# Mutating a nanobody against a CBS domain-containing protein

The target is a CBS domain-containing protein: MEDVSGVSNTKATKAKKVHIIHSKRRLLMLQRKEELSHNIRYISKVPVSLVMDTEFLTLHPSDSLSKLVQELRGEESSAVVIDGEGKLLGFVTMKDLLNFFAPPKRYSIVGLDLLKRYSINRASRVEDIMVKKPITIHVDENLGRAIQIMLETGKHHLPVVDDENRVHGVLEVKDIIRLIRIVSY

The starting nanobody, numbered sequentially rather than by an antibody scheme, is: QVQLQESGGGLVQPGGSLRLSCAASGFTVSDYHIYWVRQAPEKGLEWVSTIAAGSGRPYYADSVKGRFTVSRDNAKNTLYLQMNSLKPEDAAQYYCAKLARSRHSDDPDYRGQGTQVTVSS

Backbone model:
């Protein structure tokens, strides 16, 4: 007997028919989801090292705030803060700069306190502003993992590092979109 | 002006071989990561292979690893995709693409027009 299904009686045959009808509609919906997931999966396997920006802006923690402001120009939106060996110490975005200069949500009306804060801020260095434990991605990871991190954390920039915490690049959402545009044309 | 021109597609039998070319003009191929991607009817875009800028280190999708070999001839400013042991599922339009390595560059991202690979008995 080639059919080793045990040829069920009426109950199994009825369930088979209902299963087939629901399976056709379910299969169509799953095929649509599978096609979308499949396309993302193919793009998602591209290594981040092939998409990341390798001409990222670098700073040192002792650099002045003035230097940071001057370097963040044009299309620059972030800087990697490194030590003398190229190891990641921190990360700074345009948003971090805005937050640094933003007034407190609730002001003390004592004006001398405010003037003192602005005076201290003008003497500040990059290390006073930077995110000291930024969310990163390993250079051996792929875009699928990068996209997951960006969606989960809301970060638009990920410093790309190796096992020795050396910076290889910065992956930005715009870099991923550029890849998608090229392959979608 | 930046251009990429694919060629070498055609009709082959299962198990056969083809060599695709991607001739570049307007830029030096060794300065960029160059991607091979493919699209079959009713399938999404699939990354196939990339040759890394500078080093020329090759990368392959699991579906083609061991069968395809990407290479670069800097003197001809051309890349090649050697496709061996071709399967019906390899039938697709094949494109090569260049992605600018810096967000500050005016250098455009570009994808060629593609070349068709058909695998049938």
């Amino acid at each position: 007997m080639e059919d080793v299904s045990g040829v069920s009686n009426t109950k199994a045959t009825k369930a088979k028919k209902v299963h087939i009808i629901h399976s056709k509609r379910r299969l169509l919906m799953l095929q649509r989801k599978e096609e979308l997931s499949h396309n993302i999966r193919y793009i998602s396997k591209v290594p981040v090292s092939l998409v990341m920006d390798t001409e990222f802006l670098t700073l040192h923690p002792s650099d002045s705030l003035s230097k940071l402001v001057q370097e963040l120009r044009g299309e620059e939106s972030s800087a990697v803060v490194i030590d003398g060996e190229g190891k990641l110490l921190g990360f700074v975005t345009m948003k971090d700069l805005l937050n640094f200069f933003a007034p407190p949500k609730r002001y003390s009306i004592v004006g001398l306190d405010l003037l003192k804060r602005y005076s201290i801020n003008r003497a500040s260095r990059v290390e006073d502003i930077m995110v000291k434990k930024p969310i990163t991605i390993h250079v051996d990871e792929n875009l699928g993992r990068a996209i997951q991190i960006m969606l989960e954390t809301g970060k638009h920039h990920l410093p790309v590092v190796d096992d020795e915490n050396r910076v290889h690049g910065v992956l930005e959402v715009k870099d991923i979109i550029r890849l998608i545009r090229i392959v979608s044309y | 002006q930046v251009q990429l021109q694919e060629s070498g597609g055609g009709l082959v039998q299962p198990g056969g071989s083809l060599r695709l070319s991607c001739a570049a003009s307007g830029f030096t191929v060794s300065d960029y990561h160059i991607y091979w991607v493919r699209q079959a009817p009713e399938k999404g875009l699939e990354w196939v292979s990339t040759i890394a800028a500078g080093s020329g280190r090759p990368y392959y999708a699991d579906s083609v690893k061991g069968r395809f070999t990407v290479s670069r001839d800097n003197a001809k400013n051309t890349l090649y995709l050697q496709m061996n042991s071709l399967k019906p599922e390899d039938a697709a339009q094949y494109y090569c693409a260049k992605l600018a390595r810096s967000r500050h560059s005016d250098d455009p991202d570009y994808r060629g027009q593609g070349t068709q690979v058909t695998v049938s008995s």

All structures and binding outcomes here are computed predictions, and none has been measured in an experiment.

Step 1. Tyr35Leu/Arg101Lys changes two binder loops. In CDR1, Tyr35 hydrogen-bonds to the backbone of target Leu50 and rests against target Leu179; in CDR3, Arg101 only grazes target Thr54 and Arg178. In this binder, the pair is predicted to reduce binding, so the starting design remains the incumbent, the best so far. The variant has no reliable placement on the target. Leucine cannot make the tyrosine's hydrogen bond, which is a plausible cause, but either mutation could be responsible.

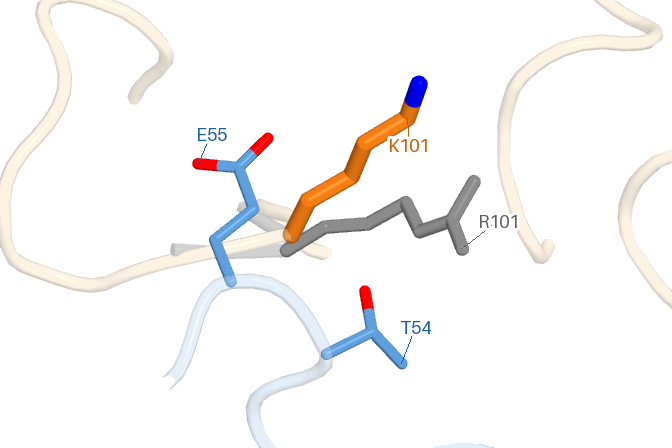
Arg101Lys beside target Thr54 and Glu55, with the old side chain gray, the new one orange and target residues blue. Dashes in these pictures mark polar contacts in a single prediction; only those that persist from model to model count as bonds in the text.

Step 2. Arg103Tyr replaces a CDR3 arginine that forms salt bridges with target Asp53, Glu172 and Asp175. When it is applied, the modelled hold on the target should weaken, and the incumbent stays. No dependable complex emerges. This acidic cluster probably needs a positive partner, which a neutral ring cannot supply.

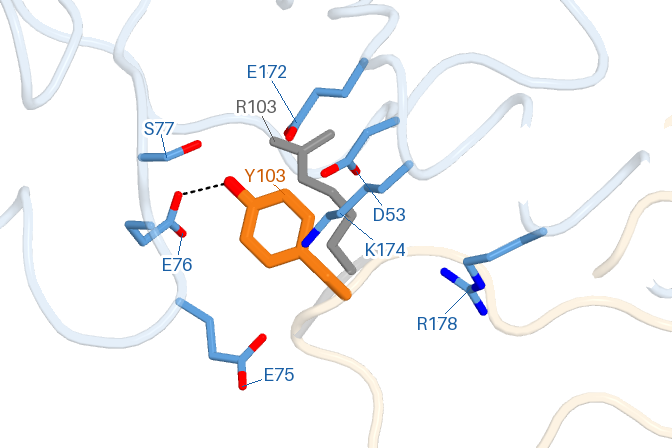
Arg103Tyr among target residues including Asp53, Glu76, Glu172 and Arg178.

Step 3. Arg101Pro/His104Lys alters two CDR3 residues: Arg101, at the fringe of target Thr54 and Arg178, and His104, which lies against target Glu76 and hydrogen-bonds to it. Per the model, the pair probably boosts affinity, and both mutations enter the incumbent. The backbone of Pro101 now hydrogen-bonds with target Thr54, including to its backbone, while Lys104 only brushes target Glu55. Proline may hold the loop in a shape suited to that pairing, though this step does not separate its effect from the lysine's.

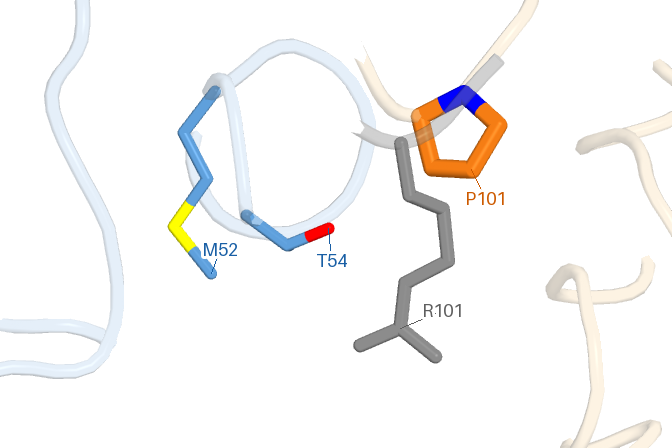
Arg101Pro beside target Met52 and Thr54.

Step 4. Ser102Gly removes a CDR3 side chain that touches and hydrogen-bonds to target Glu55. Assessed for binding, the variant is predicted to hold the target less strongly than the incumbent and is dropped. Gly102 makes only faint contact with target Asp53 and Glu55, and binder Pro101 loses a backbone hydrogen bond to target Thr54. Glycine's flexibility may loosen the loop, spreading the cost to its neighbor.

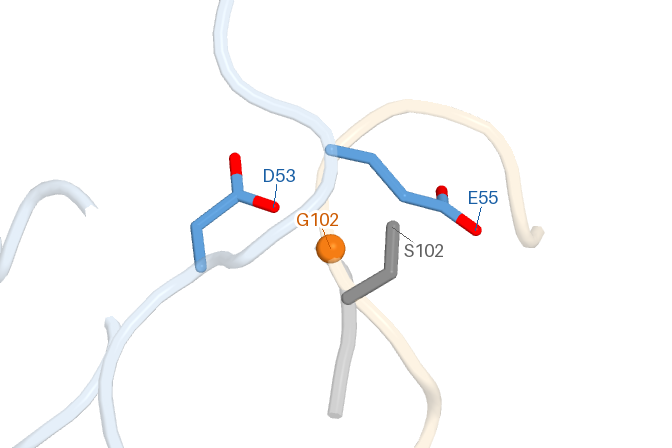
Ser102Gly beside target Asp53 and Glu55.

Step 5. Tyr35Ile/Tyr110Trp exchanges the tyrosine that engages target Leu50 and Leu179, and enlarges a CDR3 residue that just reaches target Ile182. I'd call the pair a heavy loser for predicted binding, and neither mutation is kept. The model cannot settle on a bound arrangement. Like leucine, isoleucine is hydrophobic but lacks the ring and hydroxyl, which casts suspicion on position 35 without clearing the tryptophan.

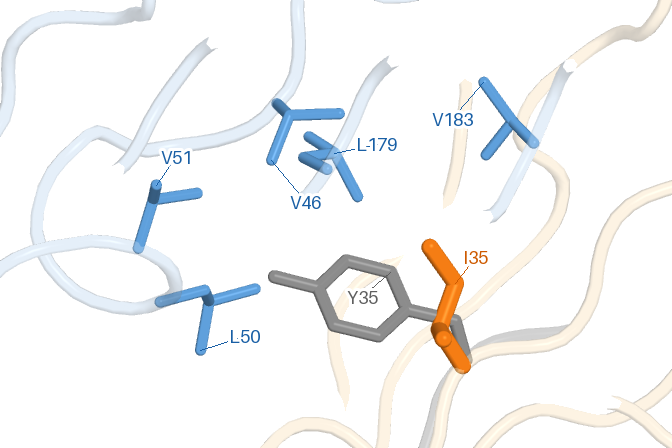
Tyr35Ile with target Val46, Leu50, Val51, Leu179 and Val183.

Step 6. Ala100Glu puts an acid at a CDR3 position whose backbone hydrogen-bonds to target Arg178. The computed affinity trails the incumbent's by a wide margin, so alanine stays. Glu100 keeps the backbone bond but gains no salt bridge with that arginine, and binder Pro101 loses a hydrogen bond to target Thr54. A long, charged side chain may disturb the loop here, even with an opposite charge nearby.

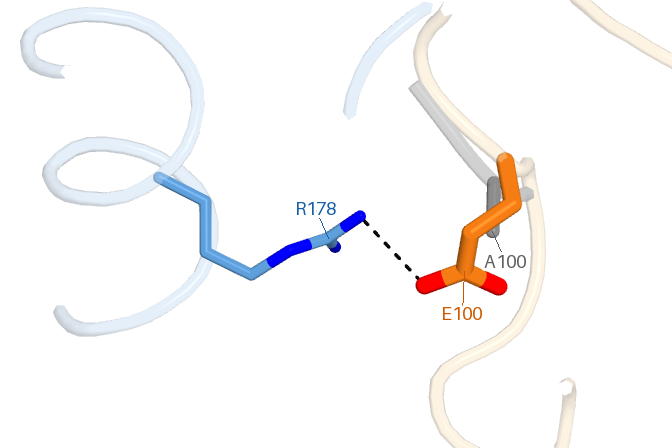
Ala100Glu beside target Arg178.

Step 7. Tyr59Val/Lys104Met shrinks a CDR2 residue lying against target Pro47 and Leu50, and removes the charge from a CDR3 residue that skims target Glu55. In this binder, the pair is expected to reduce binding sharply, and the incumbent stands. The variant's position is too uncertain to read contacts from. Valine may be too short to cover the hydrophobic patch, and methionine gives up any attraction to nearby target acids, but their shares of the loss are unknown.

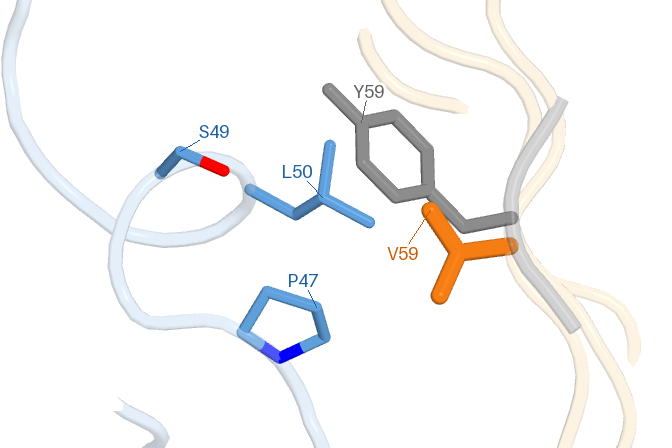
Tyr59Val with target Pro47, Ser49 and Leu50.

Step 8. Lys104Arg/Tyr110Met changes two peripheral CDR3 residues, in light contact with target Glu55 and Ile182 respectively. When it is applied, predicted binding should persist about unchanged, so the incumbent is retained. Arg104 leans on target Glu55 and forms salt bridges with it and Glu76, while Met110 still only grazes target Ile182. The added contacts bring no evident benefit, perhaps because exposed salt bridges do little more than repay the cost of displacing water.

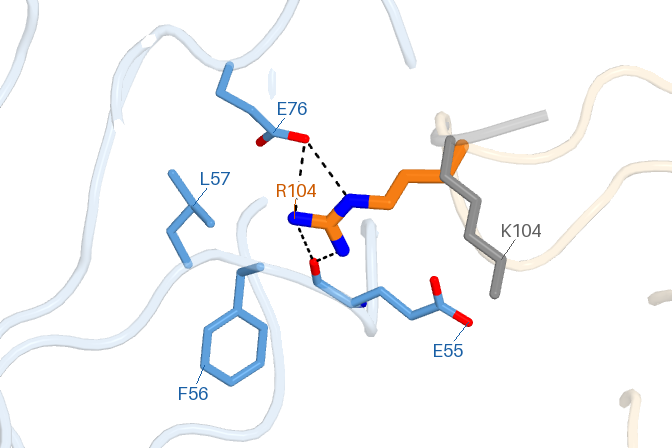
Lys104Arg with target Glu55, Phe56, Leu57 and Glu76.

Step 9. Ala100Ser/Asp109Tyr changes two CDR3 partners of target Arg178. Ala100 bonds to it through the backbone, while Asp109 forms a salt bridge with it and also touches target Ile182. Per the model, the pair probably raises affinity, and it becomes the incumbent. Ser100 keeps the backbone bond, and Tyr109 lies against target Arg181 and Ile182. Elsewhere, binder Tyr35 gains contact with target Val46, and binder Arg103 hydrogen-bonds to the backbone of target Val170. A ring covering the target helix may be worth more than the lost salt bridge, although the serine could also contribute.

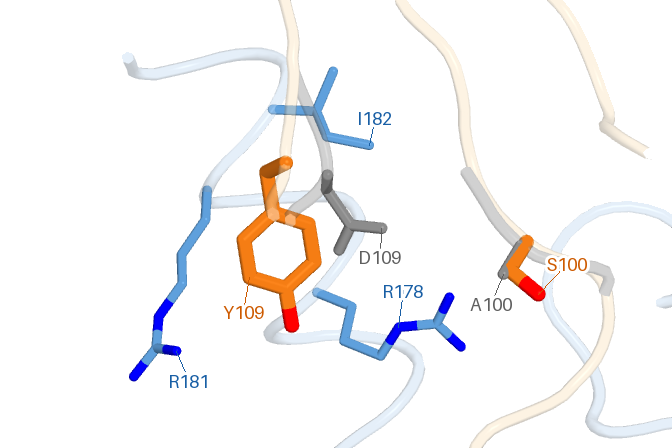
Asp109Tyr and Ala100Ser with target Arg178, Arg181 and Ile182.

Step 10. Tyr35Ser trims the CDR1 residue that now sits against target Val46 and Leu179 and bonds to the backbone of target Leu50. In the computed assessment, this variant binds far less strongly than the incumbent and is set aside. No trustworthy pose is found. As a lone mutation, it shows that the tyrosine itself matters to the prediction. Serine has a hydroxyl too, but presumably can neither reach the target backbone nor fill the ring's space.

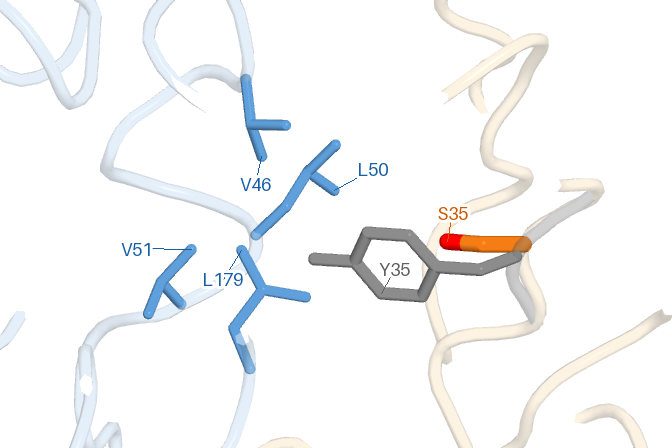
Tyr35Ser, laid onto the earlier design's pose, with target Val46, Leu50, Val51 and Leu179.

Step 11. Leu99Tyr enlarges a CDR3 residue that rests on target Arg178 and Ile182. I'd call it a winner for predicted binding, and it joins the incumbent. Tyr99 keeps both contacts, extends to target Val51 and Leu179, and hydrogen-bonds to target Arg178 and the backbones of Val51 and Asp175. The likely explanation is that the ring fills hydrophobic space that leucine leaves open, while delivering a hydroxyl to polar groups at its edge.

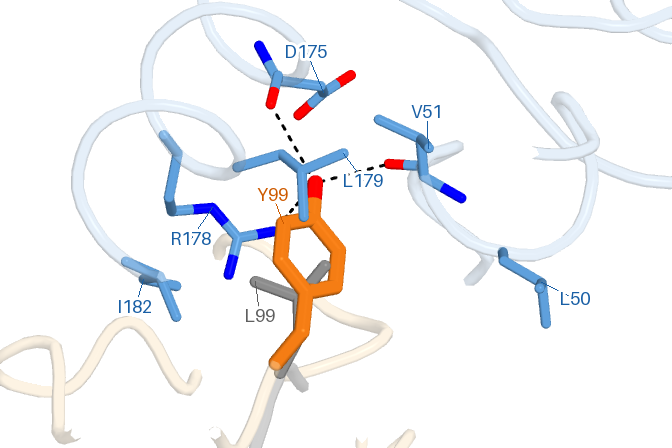
Leu99Tyr with target Leu50, Val51, Asp175, Arg178, Leu179 and Ile182.

Step 12. Lys98Ile replaces a residue at the base of CDR3 that scarcely meets target Ile182. The predicted affinity falls far short of the incumbent's, so lysine stays. The variant cannot be placed with confidence, and the lysine's slight contact does not explain so large a loss. It may support the shape of the loop from within the binder.

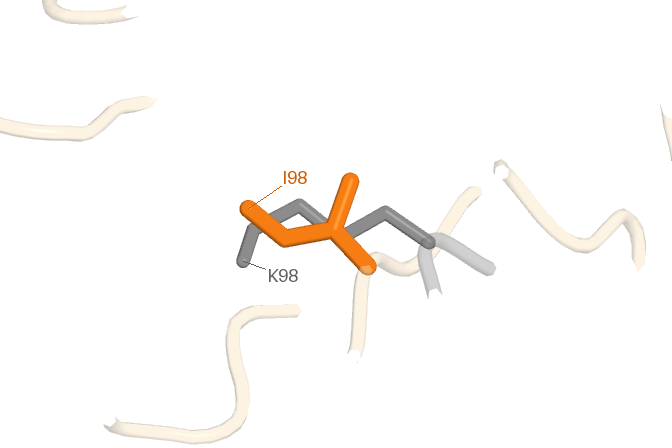
Lys98Ile, with no target residue close enough to be drawn.

Step 13. Pro101Leu swaps out the CDR3 proline whose backbone pairs with target Thr54. In this binder, the mutation greatly reduces modelled binding and is not kept. There is no convincing complex to inspect. Leucine frees a backbone rotation that proline's ring restricts, and it adds bulk, so the result fits the idea that a compact, rigid residue sets up the pairing.

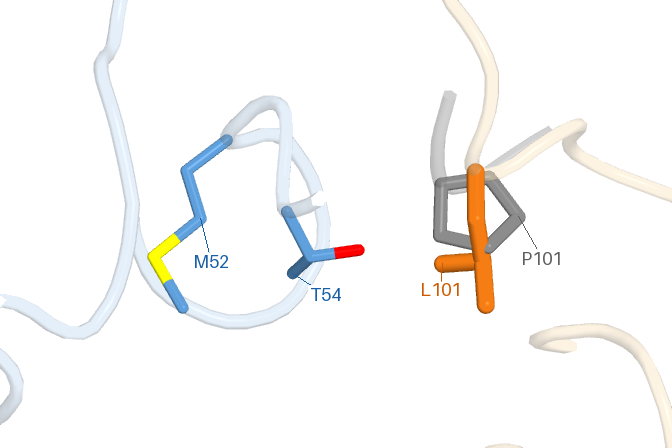
Pro101Leu beside target Met52 and Thr54.

Step 14. Ser100Arg/Tyr109Phe lengthens the residue whose backbone bonds to target Arg178, and takes the hydroxyl off the ring lying on target Arg181 and Ile182. When both are applied, computed binding should weaken severely, leaving the incumbent in place. Arg100 loses the backbone bond and merely brushes target Thr54, while Phe109 retains only target Ile182. Binder Tyr99 loses its hold on target Val51, and binder Tyr35 parts from target Val46. New contacts, from binder Pro101 to target Val51 and Asp175 and from binder Arg103 to target Glu55, suggest a shifted loop. Bulk at position 100 is a plausible cause, given step 6, but the phenylalanine may share the blame.

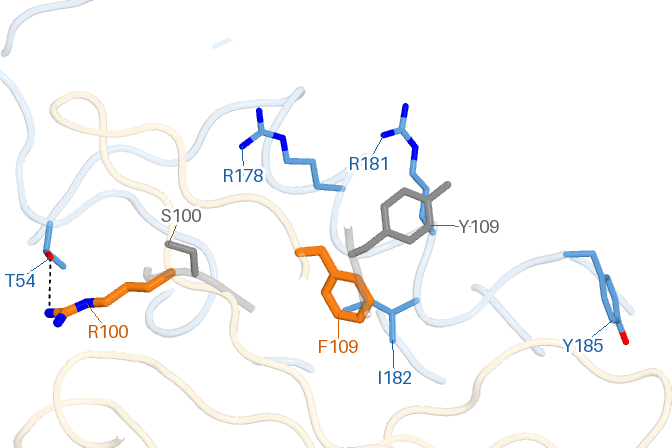
Tyr109Phe and Ser100Arg with target Thr54, Arg178, Arg181, Ile182 and Tyr185.

Step 15. Ser102Lys puts a positive charge where serine touches and hydrogen-bonds to target Glu55. Per the model, it probably leaves affinity much the same, and serine stays. Lys102 lies against target Glu55 without a salt bridge. Binder Asp106 gains contact and a salt bridge with target Arg178, while binder Arg103 loses its close fit against target Asp175. These changes may roughly cancel.

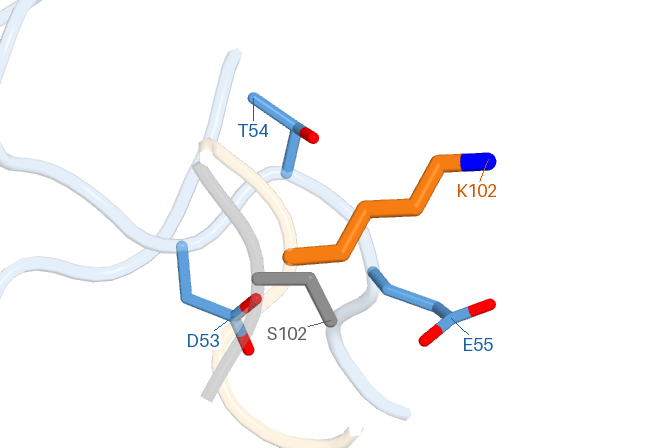
Ser102Lys with target Asp53, Thr54 and Glu55.

Step 16. Ser102Gln replaces the same serine, bonded to target Glu55, with a longer neutral residue. Judged on predicted binding, the variant holds the target about as strongly as the incumbent, which remains. Gln102 touches target Glu55 without the hydrogen bond, and binder Arg103 again sits less snugly on target Asp175. Since lysine and glutamine both do without serine's bond, the cost of glycine more likely reflects flexibility or lost side-chain contact.

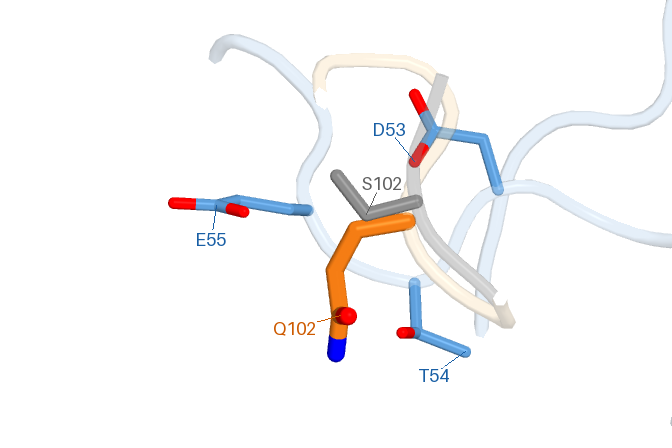
Ser102Gln with target Asp53, Thr54 and Glu55.

Step 17. Tyr35Phe/Pro101Tyr removes the hydroxyl that bonds to the backbone of target Leu50, and replaces the proline paired with target Thr54. The expected affinity lags far behind the incumbent's, and neither mutation is kept. Phe35 still meets target Leu179 but loses the hydrogen bond and the contact with target Val46. Tyr101 only skims target Val51 through Glu55, Asp175 and Arg178, without the backbone pairing. Binder Arg103 also loses a backbone hydrogen bond to target Asp53 and its close fit on target Asp175. Both mutated positions give up hydrogen bonds, so either or both could account for the drop.

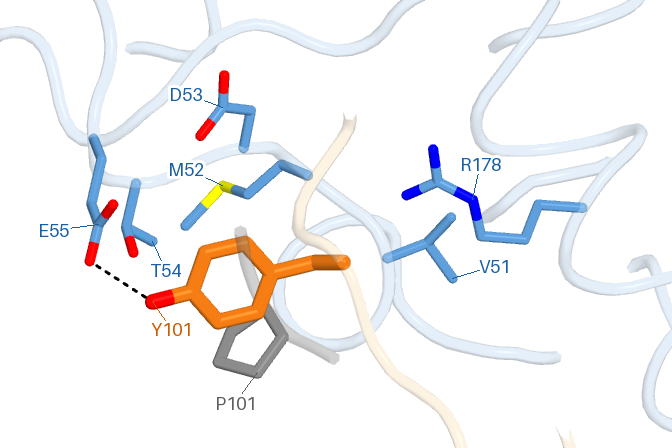
Pro101Tyr with target Val51 through Glu55 and Arg178.

The best design overall is the incumbent from step 11, which carries Leu99Tyr/Ala100Ser/Arg101Pro/His104Lys/Asp109Tyr, all in CDR3. It is predicted to bind far better than the starting nanobody, and its interface is modelled with confidence.

Its sequence is: QVQLQESGGGLVQPGGSLRLSCAASGFTVSDYHIYWVRQAPEKGLEWVSTIAAGSGRPYYADSVKGRFTVSRDNAKNTLYLQMNSLKPEDAAQYYCAKYSPSRKSDDPYYRGQGTQVTVSS

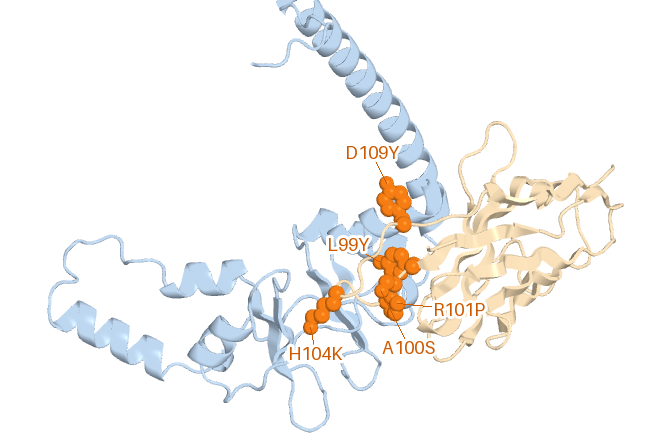
The whole final complex, with the target pale blue, the binder pale orange and the side chains that differ from the start as orange spheres.

For this target, the predictions favor tyrosines at binder positions 35 and 99, where rings cover the hydrophobic surface around target Leu179 and hydroxyls reach the target backbone. They favor arginine at 103, facing target Asp53, Glu172 and Asp175, and proline at 101, pairing with target Thr54. Position 100 appears to need a small residue such as alanine or serine. Tyrosine at 109, introduced together with that serine, suits the target helix at Arg181 and Ile182.

Around this core, binder His33, Thr50 and Tyr59 cover target Leu50. In the framework, binder Trp47 lies along target Lys45 to Pro47, and binder Val37 and Leu45 meet target Val183, though none of these supporting residues is tested alone. There is more latitude at binder position 102, which accepts serine, lysine or glutamine, and apparently at 104, where lysine or arginine can form a salt bridge with target Glu76.

The predictions argue against replacing binder Tyr35, Pro101 or Arg103, and against glycine at 102, long charged side chains at 100 and isoleucine at 98, however little that last position touches the target. They favor well-fitted rings and backbone hydrogen bonds on an undisturbed CDR3 over extra salt bridges at the rim.